# Tuning a minibinder for an MmcB-related protein

The target is a DNA repair protein MmcB-related protein from Pseudomonadota, possibly a single domain of it: MPSADSLLNPPPTRPDITRAVCRGAGRHLRQRGYAVVKEMTFANGRRGDIVALSPAGELLVVEVKSGIEDYRVDGKWPDYRDYCDGFLFAVAPEFPREVLPGDVGLIVADAYGGEMLREPPRHPLSPARRKALTIAFAKLAAGRLALLDDPDI

The starting design is a 93-residue minibinder: GKTLAEEGVEEILEASRKTIPHSTEDEVLKFHRFLVRNYMKALADYFLKALREGRGSPEELLRERRETARETEELAEKLYERLRREYIEFRRQ

Predicted structure:
């Protein structure tokens, strides 16, 4: 029989923290009804780790932080506010989340799933920006689907 | 000794308690629920792997899985109430 510790803290051959958090956060957002894409590039050149689109057209951007240093060297995360209706960080359970700003959303996640601990404050996109970002989201998703459907091209 | 359910919920309680000073009540309880839910998935994966690898009779493994899951849920409910009381006591200071 395994120990509870081995089930809660799996052996070192696990996927890296960022991959695990992305998987669990994405699963959680899909369970909440969002369509999800990863690594979407915005007009300002930044690439969001996770972008989620609701049935009502709400766009969320989620940035994964793998550790304190990852967070502390990133001075540019506020720039994502212009490209979403709500912004969140996603972190592993062991991340010291008290260092994160209290005025953004927060997801905790591991490879098994996630939980939104704090809902993001909303800062609605203009209608024009929403239309452009929704189109960009759809084109990105469709392009990736095409590669899966026809991988030999 | 302790069952796998008892060991898991003890570790979950310990991890949840560490968040009390820096979280709202809702955040603490959601984090607790997250840990319980993901431990349940890890348990399910363990028993599926054991069955796939032929480590014991399928009937015994399925029984063990059901019993461990039930015990974990029962203990987790008690821990939820205990954690809520501990948060309230912290706030009263």
């Amino acid at each position: 029989m395994p120990s509870a510790d081995s089930l809660l803290n799996p052996p070192p051959t696990r996927p890296d923290i960022t991959r695990a958090v992305c998987r669990g956060a994405g699963r959680h957002l899909r369970q909440r009804g969002y369509a999800v894409v990863k690594e979407m590039t915005f007009a300002n050149g930044r690439r969001g780790d996770i972008v989620a689109l609701s049935p009502a057209g709400e766009l969320l951007v989620v940035e994964v932080k793998s550790g304190i240093e990852d967070y502390r060297v990133d001075g540019k995360w506020p720039d994502y506010r212009d490209y979403c209706d709500g912004f969140l960080f996603a972190v592993a359970p062991e991340f010291p989340r008290e260092v994160l700003p209290g005025d953004v959303g927060l997801i905790v996640a591991d490879a098994y799933g996630g939980e939104m601990l704090r809902e993001p404050p909303r800062h609605p996109l203009s209608p024009a920006r929403r239309k452009a970002l929704t189109i960009a989201f759809a084109k990105l998703a469709a392009g990736r689907l095409a590669l899966l459907d026809d991988p030999d091209i | 000794g302790k069952t796998l359910a008892e060991e898991g919920v003890e570790e979950i309680l310990e991890a949840s308690r560490k968040t009390i000073p820096h979280s709202t009540e809702d955040e603490v309880l959601k984090f607790h629920r997250f840990l319980v839910r993901n431990y349940m998935k890890a348990l399910a994966d363990y028993f599926l792997k054991a069955l796939r690898e032929g480590r014991g009779s399928p009937e015994e493994l399925l029984r063990e899985r059901r019993e461990t899951a039930r015990e974990t849920e029962e203990l987790a409910e008690k821990l939820y109430e205990r954690l809520r009381r501990e948060y309230i006591e912290f706030r009263r200071q």

The site on the target combines an N-terminal loop (Met1 to Leu8), a loop and helix (Pro93 to Glu98), and strands flanking Tyr112 (Val108 to Arg118). Greasy side chains sit among charged ones, and the binder meets them with its first two helices and their connecting loop.

All structures and binding effects here are computed predictions rather than laboratory measurements. Each mutant is built on and compared with the current lead, the best design so far. Swaps always refer to the binder.

## 1. F31H+R37K

Problem: Should I prioritize F31H+R37K when choosing binders to make?

Solution: No, predicted binding falls. On binder helix 2, Phe31 touches the target's Pro93, Arg97, Val108 and Leu117. Histidine adds a hydrogen bond to Arg97 but abandons the last two. Lysine at 37 keeps the salt bridge to target Glu115 but drops arginine's hydrogen bond to the Gly114 backbone. Either loss could be responsible.

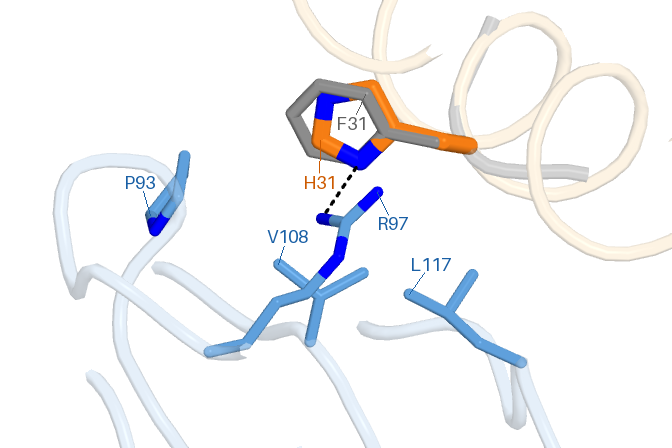
F31H beside target Pro93, Arg97, Val108 and Leu117, with the old side chain gray, the new one orange and target residues blue. These views use one predicted model apiece and draw its polar contacts as dashes; the text counts only contacts that most of the models share.

## 2. E7L+E11Q+A15I

Problem: Is E7L+E11Q+A15I worth pursuing?

Solution: Yes, it is predicted to bind better and becomes the current lead. On binder helix 1, Glu11 sits near the target's equally negative Asp5, so neutral glutamine may relieve repulsion. Leucine at 7 gives up a hydrogen bond to the target's Ala4 backbone, while isoleucine at 15 just reaches target Leu8 and Asn9. Their contributions cannot be separated.

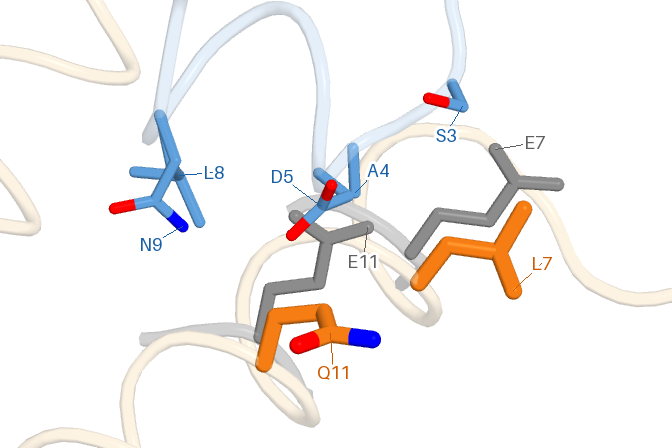
E11Q and E7L near target Ala4, Asp5 and Leu8.

## 3. I15H+E27V

Problem: What's the verdict on I15H+E27V?

Solution: Unfavorable, with much weaker predicted binding. Valine at 27, on helix 2, still touches target Leu117 but lacks the charge for glutamate's salt bridge to Arg118. Histidine at 15 only grazes target Asn9. Binder Thr19 and Lys30 also lose target Arg97 and Leu117, respectively, suggesting that this end of the interface loosens.

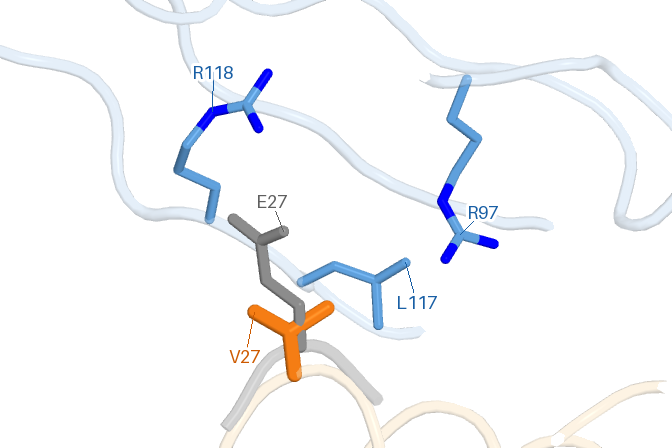
E27V beside target Arg97, Leu117 and Arg118.

## 4. F34M+A44I

Problem: Briefly, what does F34M+A44I do to binding?

Solution: It improves predicted binding, making this the current lead. Methionine at 34 retains the target's Val108, Gly114 and Glu115 but sheds phenylalanine's contacts with Pro93, Ala109 and Asp110. Binder Leu35 now reaches target Pro93, and binder Asn38 hydrogen-bonds to the target's Gly113 backbone. A flexible side chain may let its neighbors settle, though Ile44 in the binder could contribute without steadily touching the target.

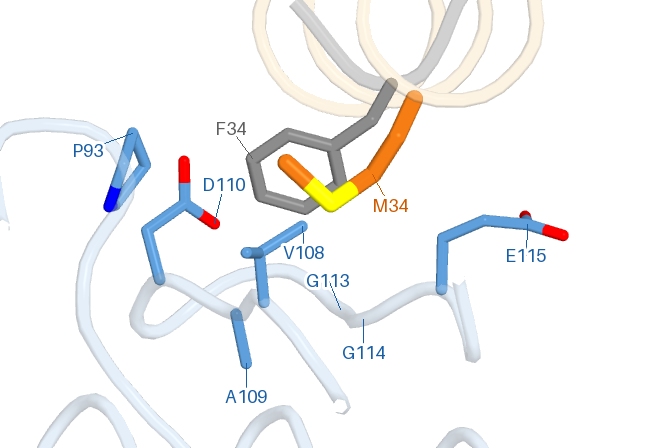
F34M among target Pro93, Val108, Gly114 and Glu115.

## 5. S23Y+F31D+A42Y+Y46V

Problem: Gain, loss or no change from S23Y+F31D+A42Y+Y46V?

Solution: A large predicted loss, with no reliable placement on the target. In the current lead, binder Ser23 hydrogen-bonds to target Arg97, binder Ala42 rests against target Tyr112, and position 46 has no steady partner. Aspartate at 31 would put charge against the target's greasy Val108 and Leu117, while tyrosines at 23 and 42 could crowd their sites.

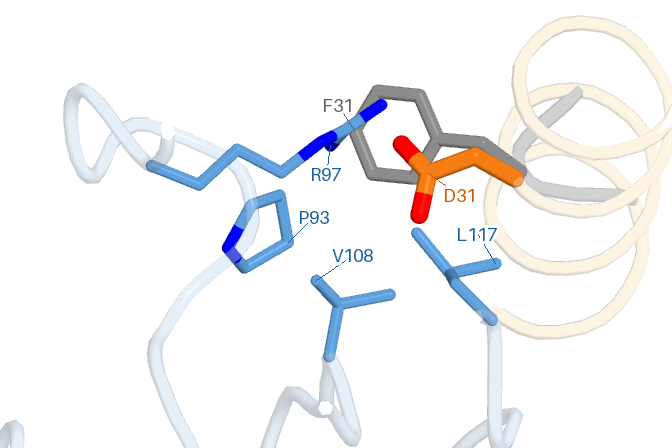
F31D overlaid on the earlier design's pose, near target Pro93, Arg97, Val108 and Leu117.

## 6. H22F+M34R+N38M

Problem: Does H22F+M34R+N38M deserve priority?

Solution: No, predicted binding falls sharply, and the docking becomes uncertain. In the current lead, binder His22 hydrogen-bonds to target Glu98, and binder Asn38 to target Asp110 and Gly113. Nonpolar replacements cannot supply those bonds, and arginine at 34 would bring charge beside target Val108. Any of these could hurt.

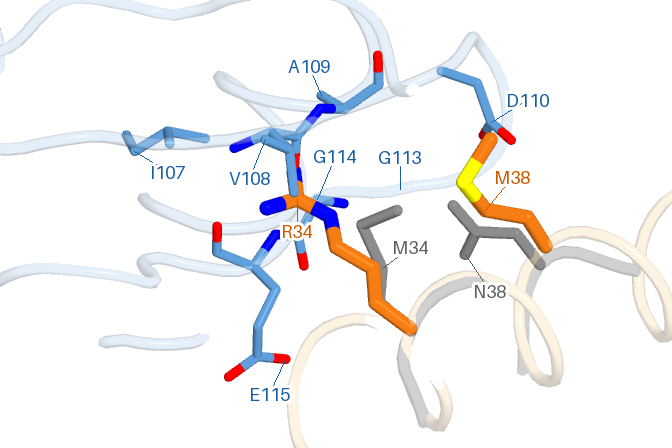
M34R and N38M overlaid on the earlier pose, near target Val108, Asp110 and Gly113.

## 7. E27I+F31L+L43D+D45L

Problem: Is E27I+F31L+L43D+D45L worth following up?

Solution: No, it is predicted to bind far worse, and no dependable complex emerges. These helix 2 swaps remove the acids that pair position 27 with target Arg118 and position 45 with target Tyr112. Leucine shrinks the hydrophobic side chain at 31. Position 43 has no steady target contact, but aspartate there might destabilize the helix.

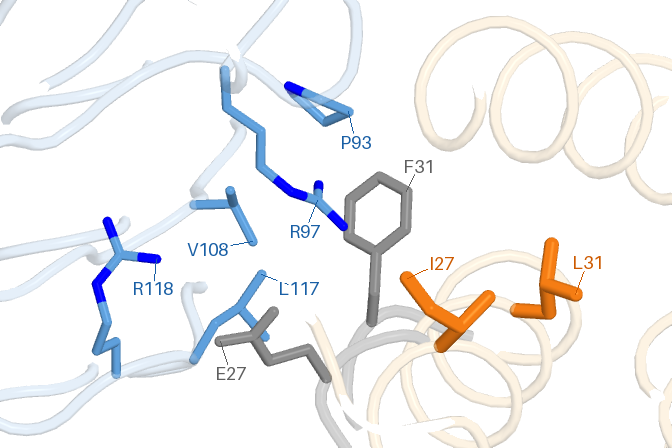
F31L and E27I overlaid on the earlier pose, near target Val108, Leu117 and Arg118.

## 8. L35M+R37Y+Y39K

Problem: What's the verdict on L35M+R37Y+Y39K?

Solution: Strongly unfavorable for predicted binding, leaving the new contacts unclear. Tyrosine at 37 cannot reproduce arginine's salt bridge to target Glu115. Lysine at 39 puts charge where a ring lies against target Leu7, plausibly a poor match. Methionine is a milder change at 35, which touches target Pro93 in the current lead.

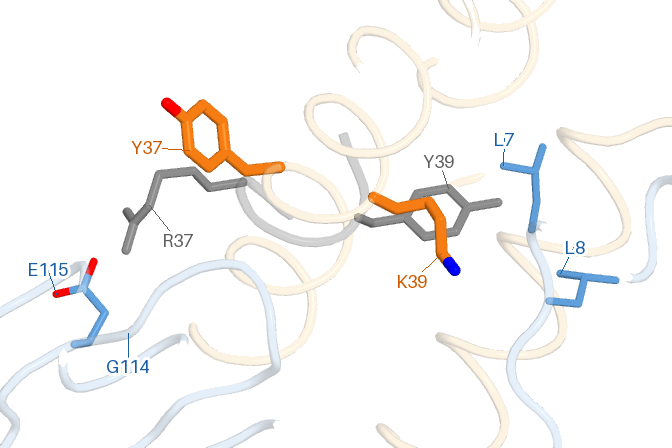
R37Y and Y39K with target Leu7, Leu8, Gly114 and Glu115.

## 9. H22Q+E27N+R37H+A42G

Problem: In short, how does H22Q+E27N+R37H+A42G affect binding?

Solution: It badly impairs predicted binding, and the binder's position is unresolved. The swaps at 27 and 37 probably forfeit the salt bridges to target Arg118 and Glu115. Glycine at 42 removes the methyl group facing target Tyr112 and may weaken the helix, while glutamine at 22 changes the partner of target Glu98.

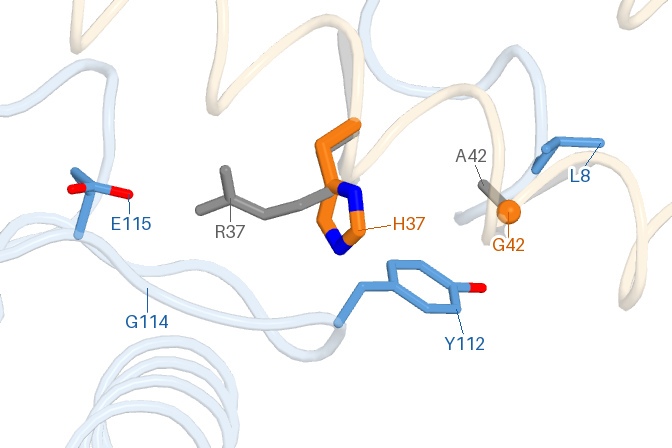
R37H and A42G overlaid on the earlier pose, near target Tyr112, Gly114 and Glu115.

## 10. T19Q+K30R+N38Y+Y46L

Problem: Gain, loss or no change from T19Q+K30R+N38Y+Y46L?

Solution: A large predicted loss, without a trustworthy bound structure. Binder Asn38 nestles among target Asp110, Tyr112 and Gly113, where tyrosine may be too bulky to keep the hydrogen bonds. The other swaps may matter too, though they replace less: position 19 touches target Arg97, 30 only skims the target, and 46 has no steady partner.

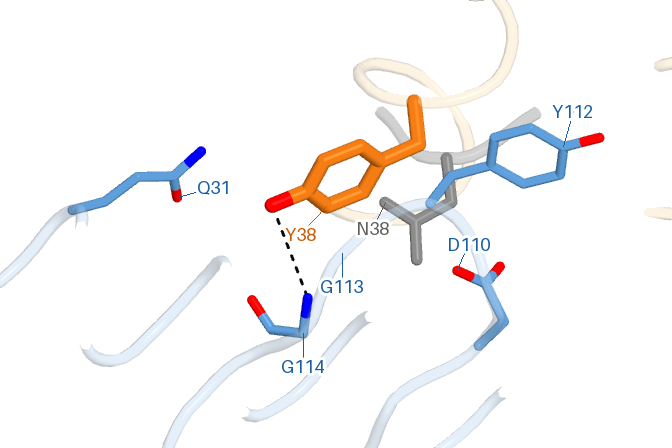
N38Y beside target Asp110, Tyr112 and Gly113.

## 11. L7E+T19H+F31L+K41L

Problem: Should I prioritize L7E+T19H+F31L+K41L?

Solution: Yes, predicted binding rises, and this becomes the current lead. Histidine at 19 trades contact with target Arg97 for a hydrogen bond to the Pro93 backbone. Leucine at 31 keeps only target Val108, and leucine at 41 still touches target Tyr112 without lysine's backbone hydrogen bond. The restored glutamate at 7 brushes target Ala4.

Elsewhere, binder Ile15 gains target Glu94, while target Arg97 gains a contact with binder His22 and a salt bridge with binder Glu27. This rearrangement may explain the improvement. F31L also appears in mutant 7, so the accompanying swaps matter.

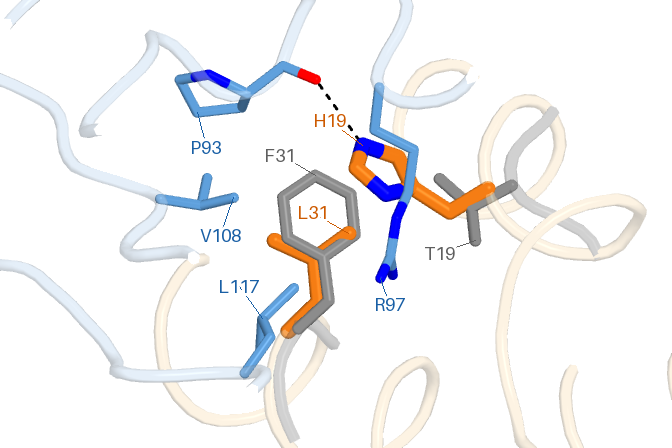
F31L and T19H near target Pro93, Arg97, Val108 and Leu117.

## 12. G8V+I12Y

Problem: Is G8V+I12Y worth pursuing?

Solution: No, it is predicted to bind worse. Both helix 1 positions go from having no steady target contact to leaning on target Leu8, but binder Tyr39 loses that same residue. The newcomers may displace a useful interaction, and added contacts with target Met1, Pro2 and Arg97 apparently do not compensate.

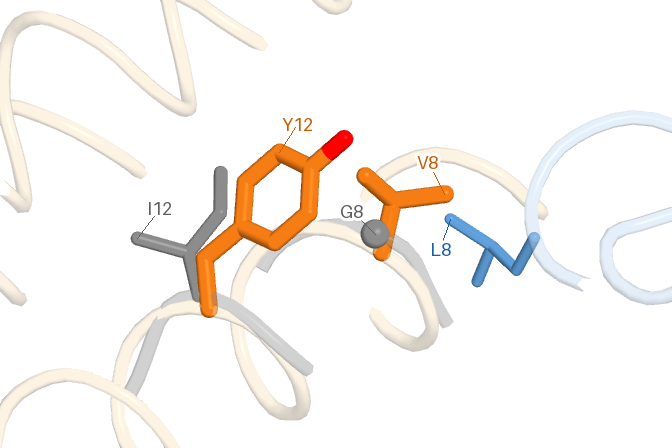
G8V and I12Y beside target Leu8.

## 13. Q11Y+Y39F+Y46W+E53R

Problem: What's the verdict on Q11Y+Y39F+Y46W+E53R?

Solution: Neutral. Predicted binding is about the same, so the current lead stays. Tyrosine at 11 replaces faint contacts with packing against target Leu8 and Asn9 and a hydrogen bond to Glu94. Tryptophan at 46 firms up contact with target Met1 and Pro2 and adds Leu7. Phenylalanine at 39 trades target Leu7 for Ala4, and position 53 remains uninvolved. The contacts do not explain the lack of gain.

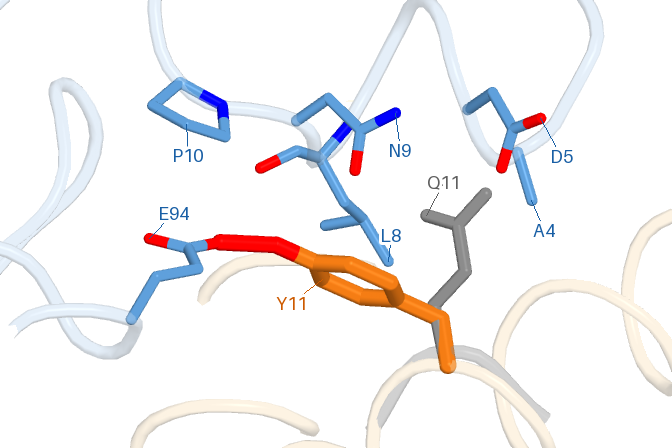
Q11Y near target Leu8, Asn9 and Glu94.

## 14. H19F+E27W+A42W

Problem: Briefly, what does H19F+E27W+A42W do to binding?

Solution: It severely impairs predicted binding, with no convincing docked arrangement. Phenylalanine at 19 cannot hydrogen-bond to target Pro93, nor can tryptophan at 27 form a salt bridge with target Arg97. Tryptophan at 42 may also overfill the space alanine occupies beside target Tyr112.

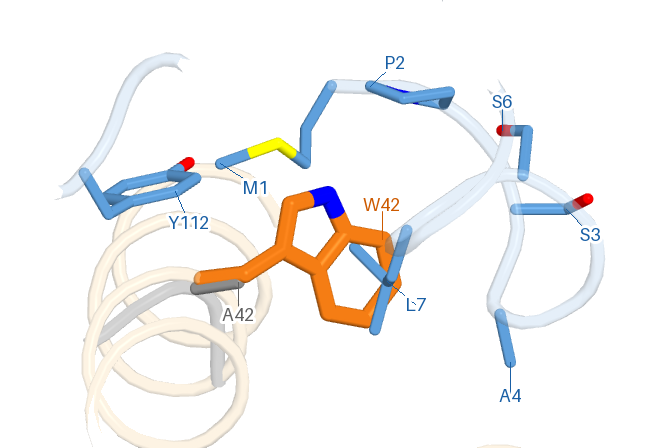
A42W overlaid on the earlier pose, near target Pro2, Leu7 and Tyr112.

## 15. E7D+K30N

Problem: Gain, loss or no change from E7D+K30N?

Solution: A predicted loss. Aspartate at 7 turns a glancing contact with target Ala4 into packing and a backbone hydrogen bond. Asparagine at 30 touches target Glu115, as lysine does. These contacts offer no clear explanation, though removing positive charge near that glutamate may cost some attraction.

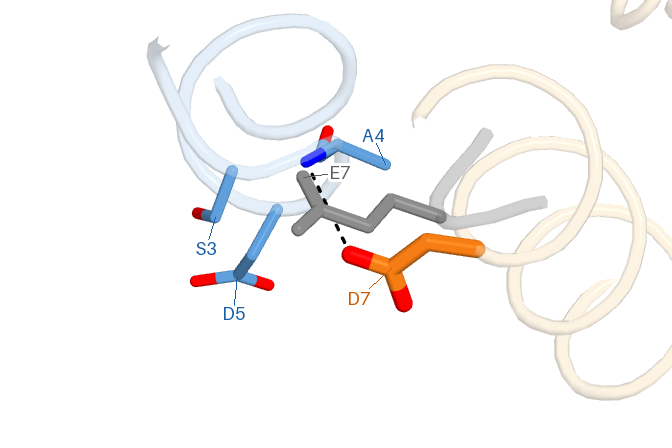
E7D beside target Ser3, Ala4 and Asp5.

## 16. Q11R+H19K+H22Q

Problem: Does Q11R+H19K+H22Q deserve priority?

Solution: No, predicted binding drops steeply. Arginine at 11 gains a salt bridge to target Asp5, and lysine at 19 extends backbone hydrogen bonding from target Pro93 to Glu94 and Phe95. Glutamine at 22 hydrogen-bonds to target Glu98 but leaves Arg97, which also loses its salt bridge with binder Glu27. Those losses may outweigh the new bonds.

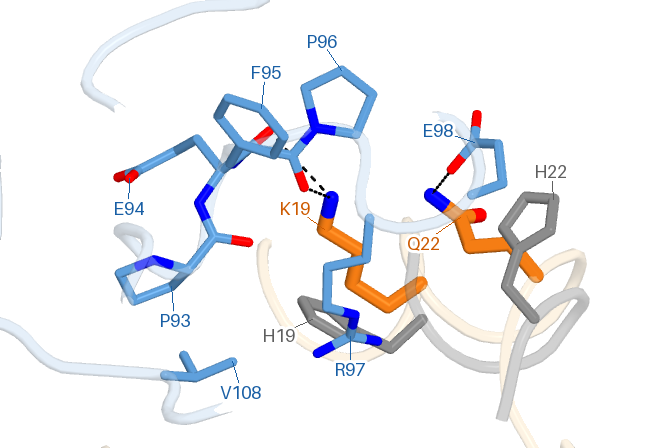
H19K and H22Q near target Pro93, Glu94, Phe95, Arg97 and Glu98.

## 17. I15E+M34F+K78E

Problem: Is I15E+M34F+K78E worth following up?

Solution: No, it is predicted to bind far worse. Glutamate at 15 loses isoleucine's contacts with target Pro93 and Glu94, perhaps through repulsion by the latter. Phenylalanine at 34 regains its broad footprint, and position 78, on helix 3, stays out of the interface. Binder His19 switches its hydrogen bond from target Pro93 to Arg97, while binder His22 and Glu27 lose that arginine. Disrupting this network is a plausible cause.

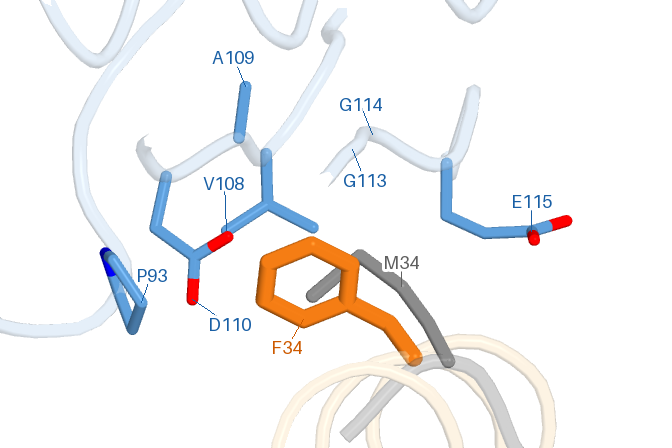
M34F among target Pro93, Val108, Asp110 and Glu115.

## The resulting design

Mutant 11 is the best overall: GKTLAEEGVEQILEISRKHIPHSTEDEVLKLHRMLVRNYMLALIDYFLKALREGRGSPEELLRERRETARETEELAEKLYERLRREYIEFRRQ

It carries E11Q+A15I+T19H+F31L+F34M+K41L+A44I, with position 7 back to glutamate. Its interface is confidently modelled, and it is predicted to bind far better than the starting design.

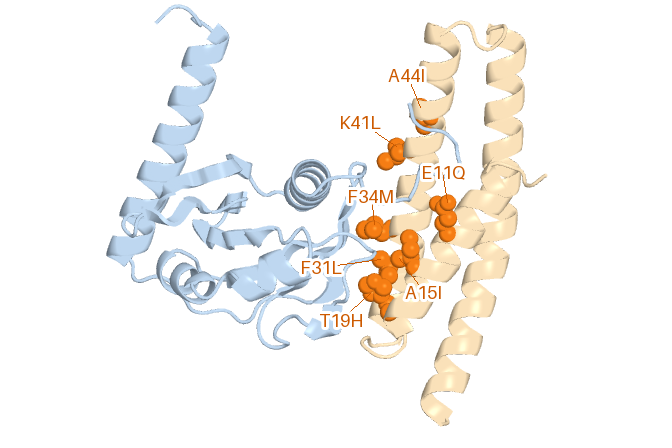
The final complex, with the target pale blue, the binder pale orange and side chains that differ from the start as orange spheres.

## What this target wants from a binder

Every mutant combines swaps, so preferences at single positions are inferences. On binder helix 2, the predictions favor a hydrophobic center, with Leu31 and flexible Met34 on target Val108 and leucine at 35 on target Pro93. Polar partners flank it: binder Glu27 for target Arg97, binder Arg37 for target Gly114 and Glu115, and compact binder Asn38 for target Asp110 and Gly113. Farther along, binder Leu41, Ala42 and Asp45 surround target Tyr112, while binder Tyr39 covers target Leu7 and Leu8.

On helix 1 and the following loop, the predictions favor an uncharged residue at 11, hydrophobic isoleucine at 15, and histidines at 19 and 22 facing the target's Pro93 to Glu98 stretch.

They disfavor mutants that replace binder His22, Glu27, Arg37 or Asn38, put charge at 15, 31 or 34, or exchange the alanine at 42 for glycine or a large ring. Extra contacts with the target's N-terminal loop are not enough to improve predicted binding, which fares best with the hydrophobic center and its polar partners intact.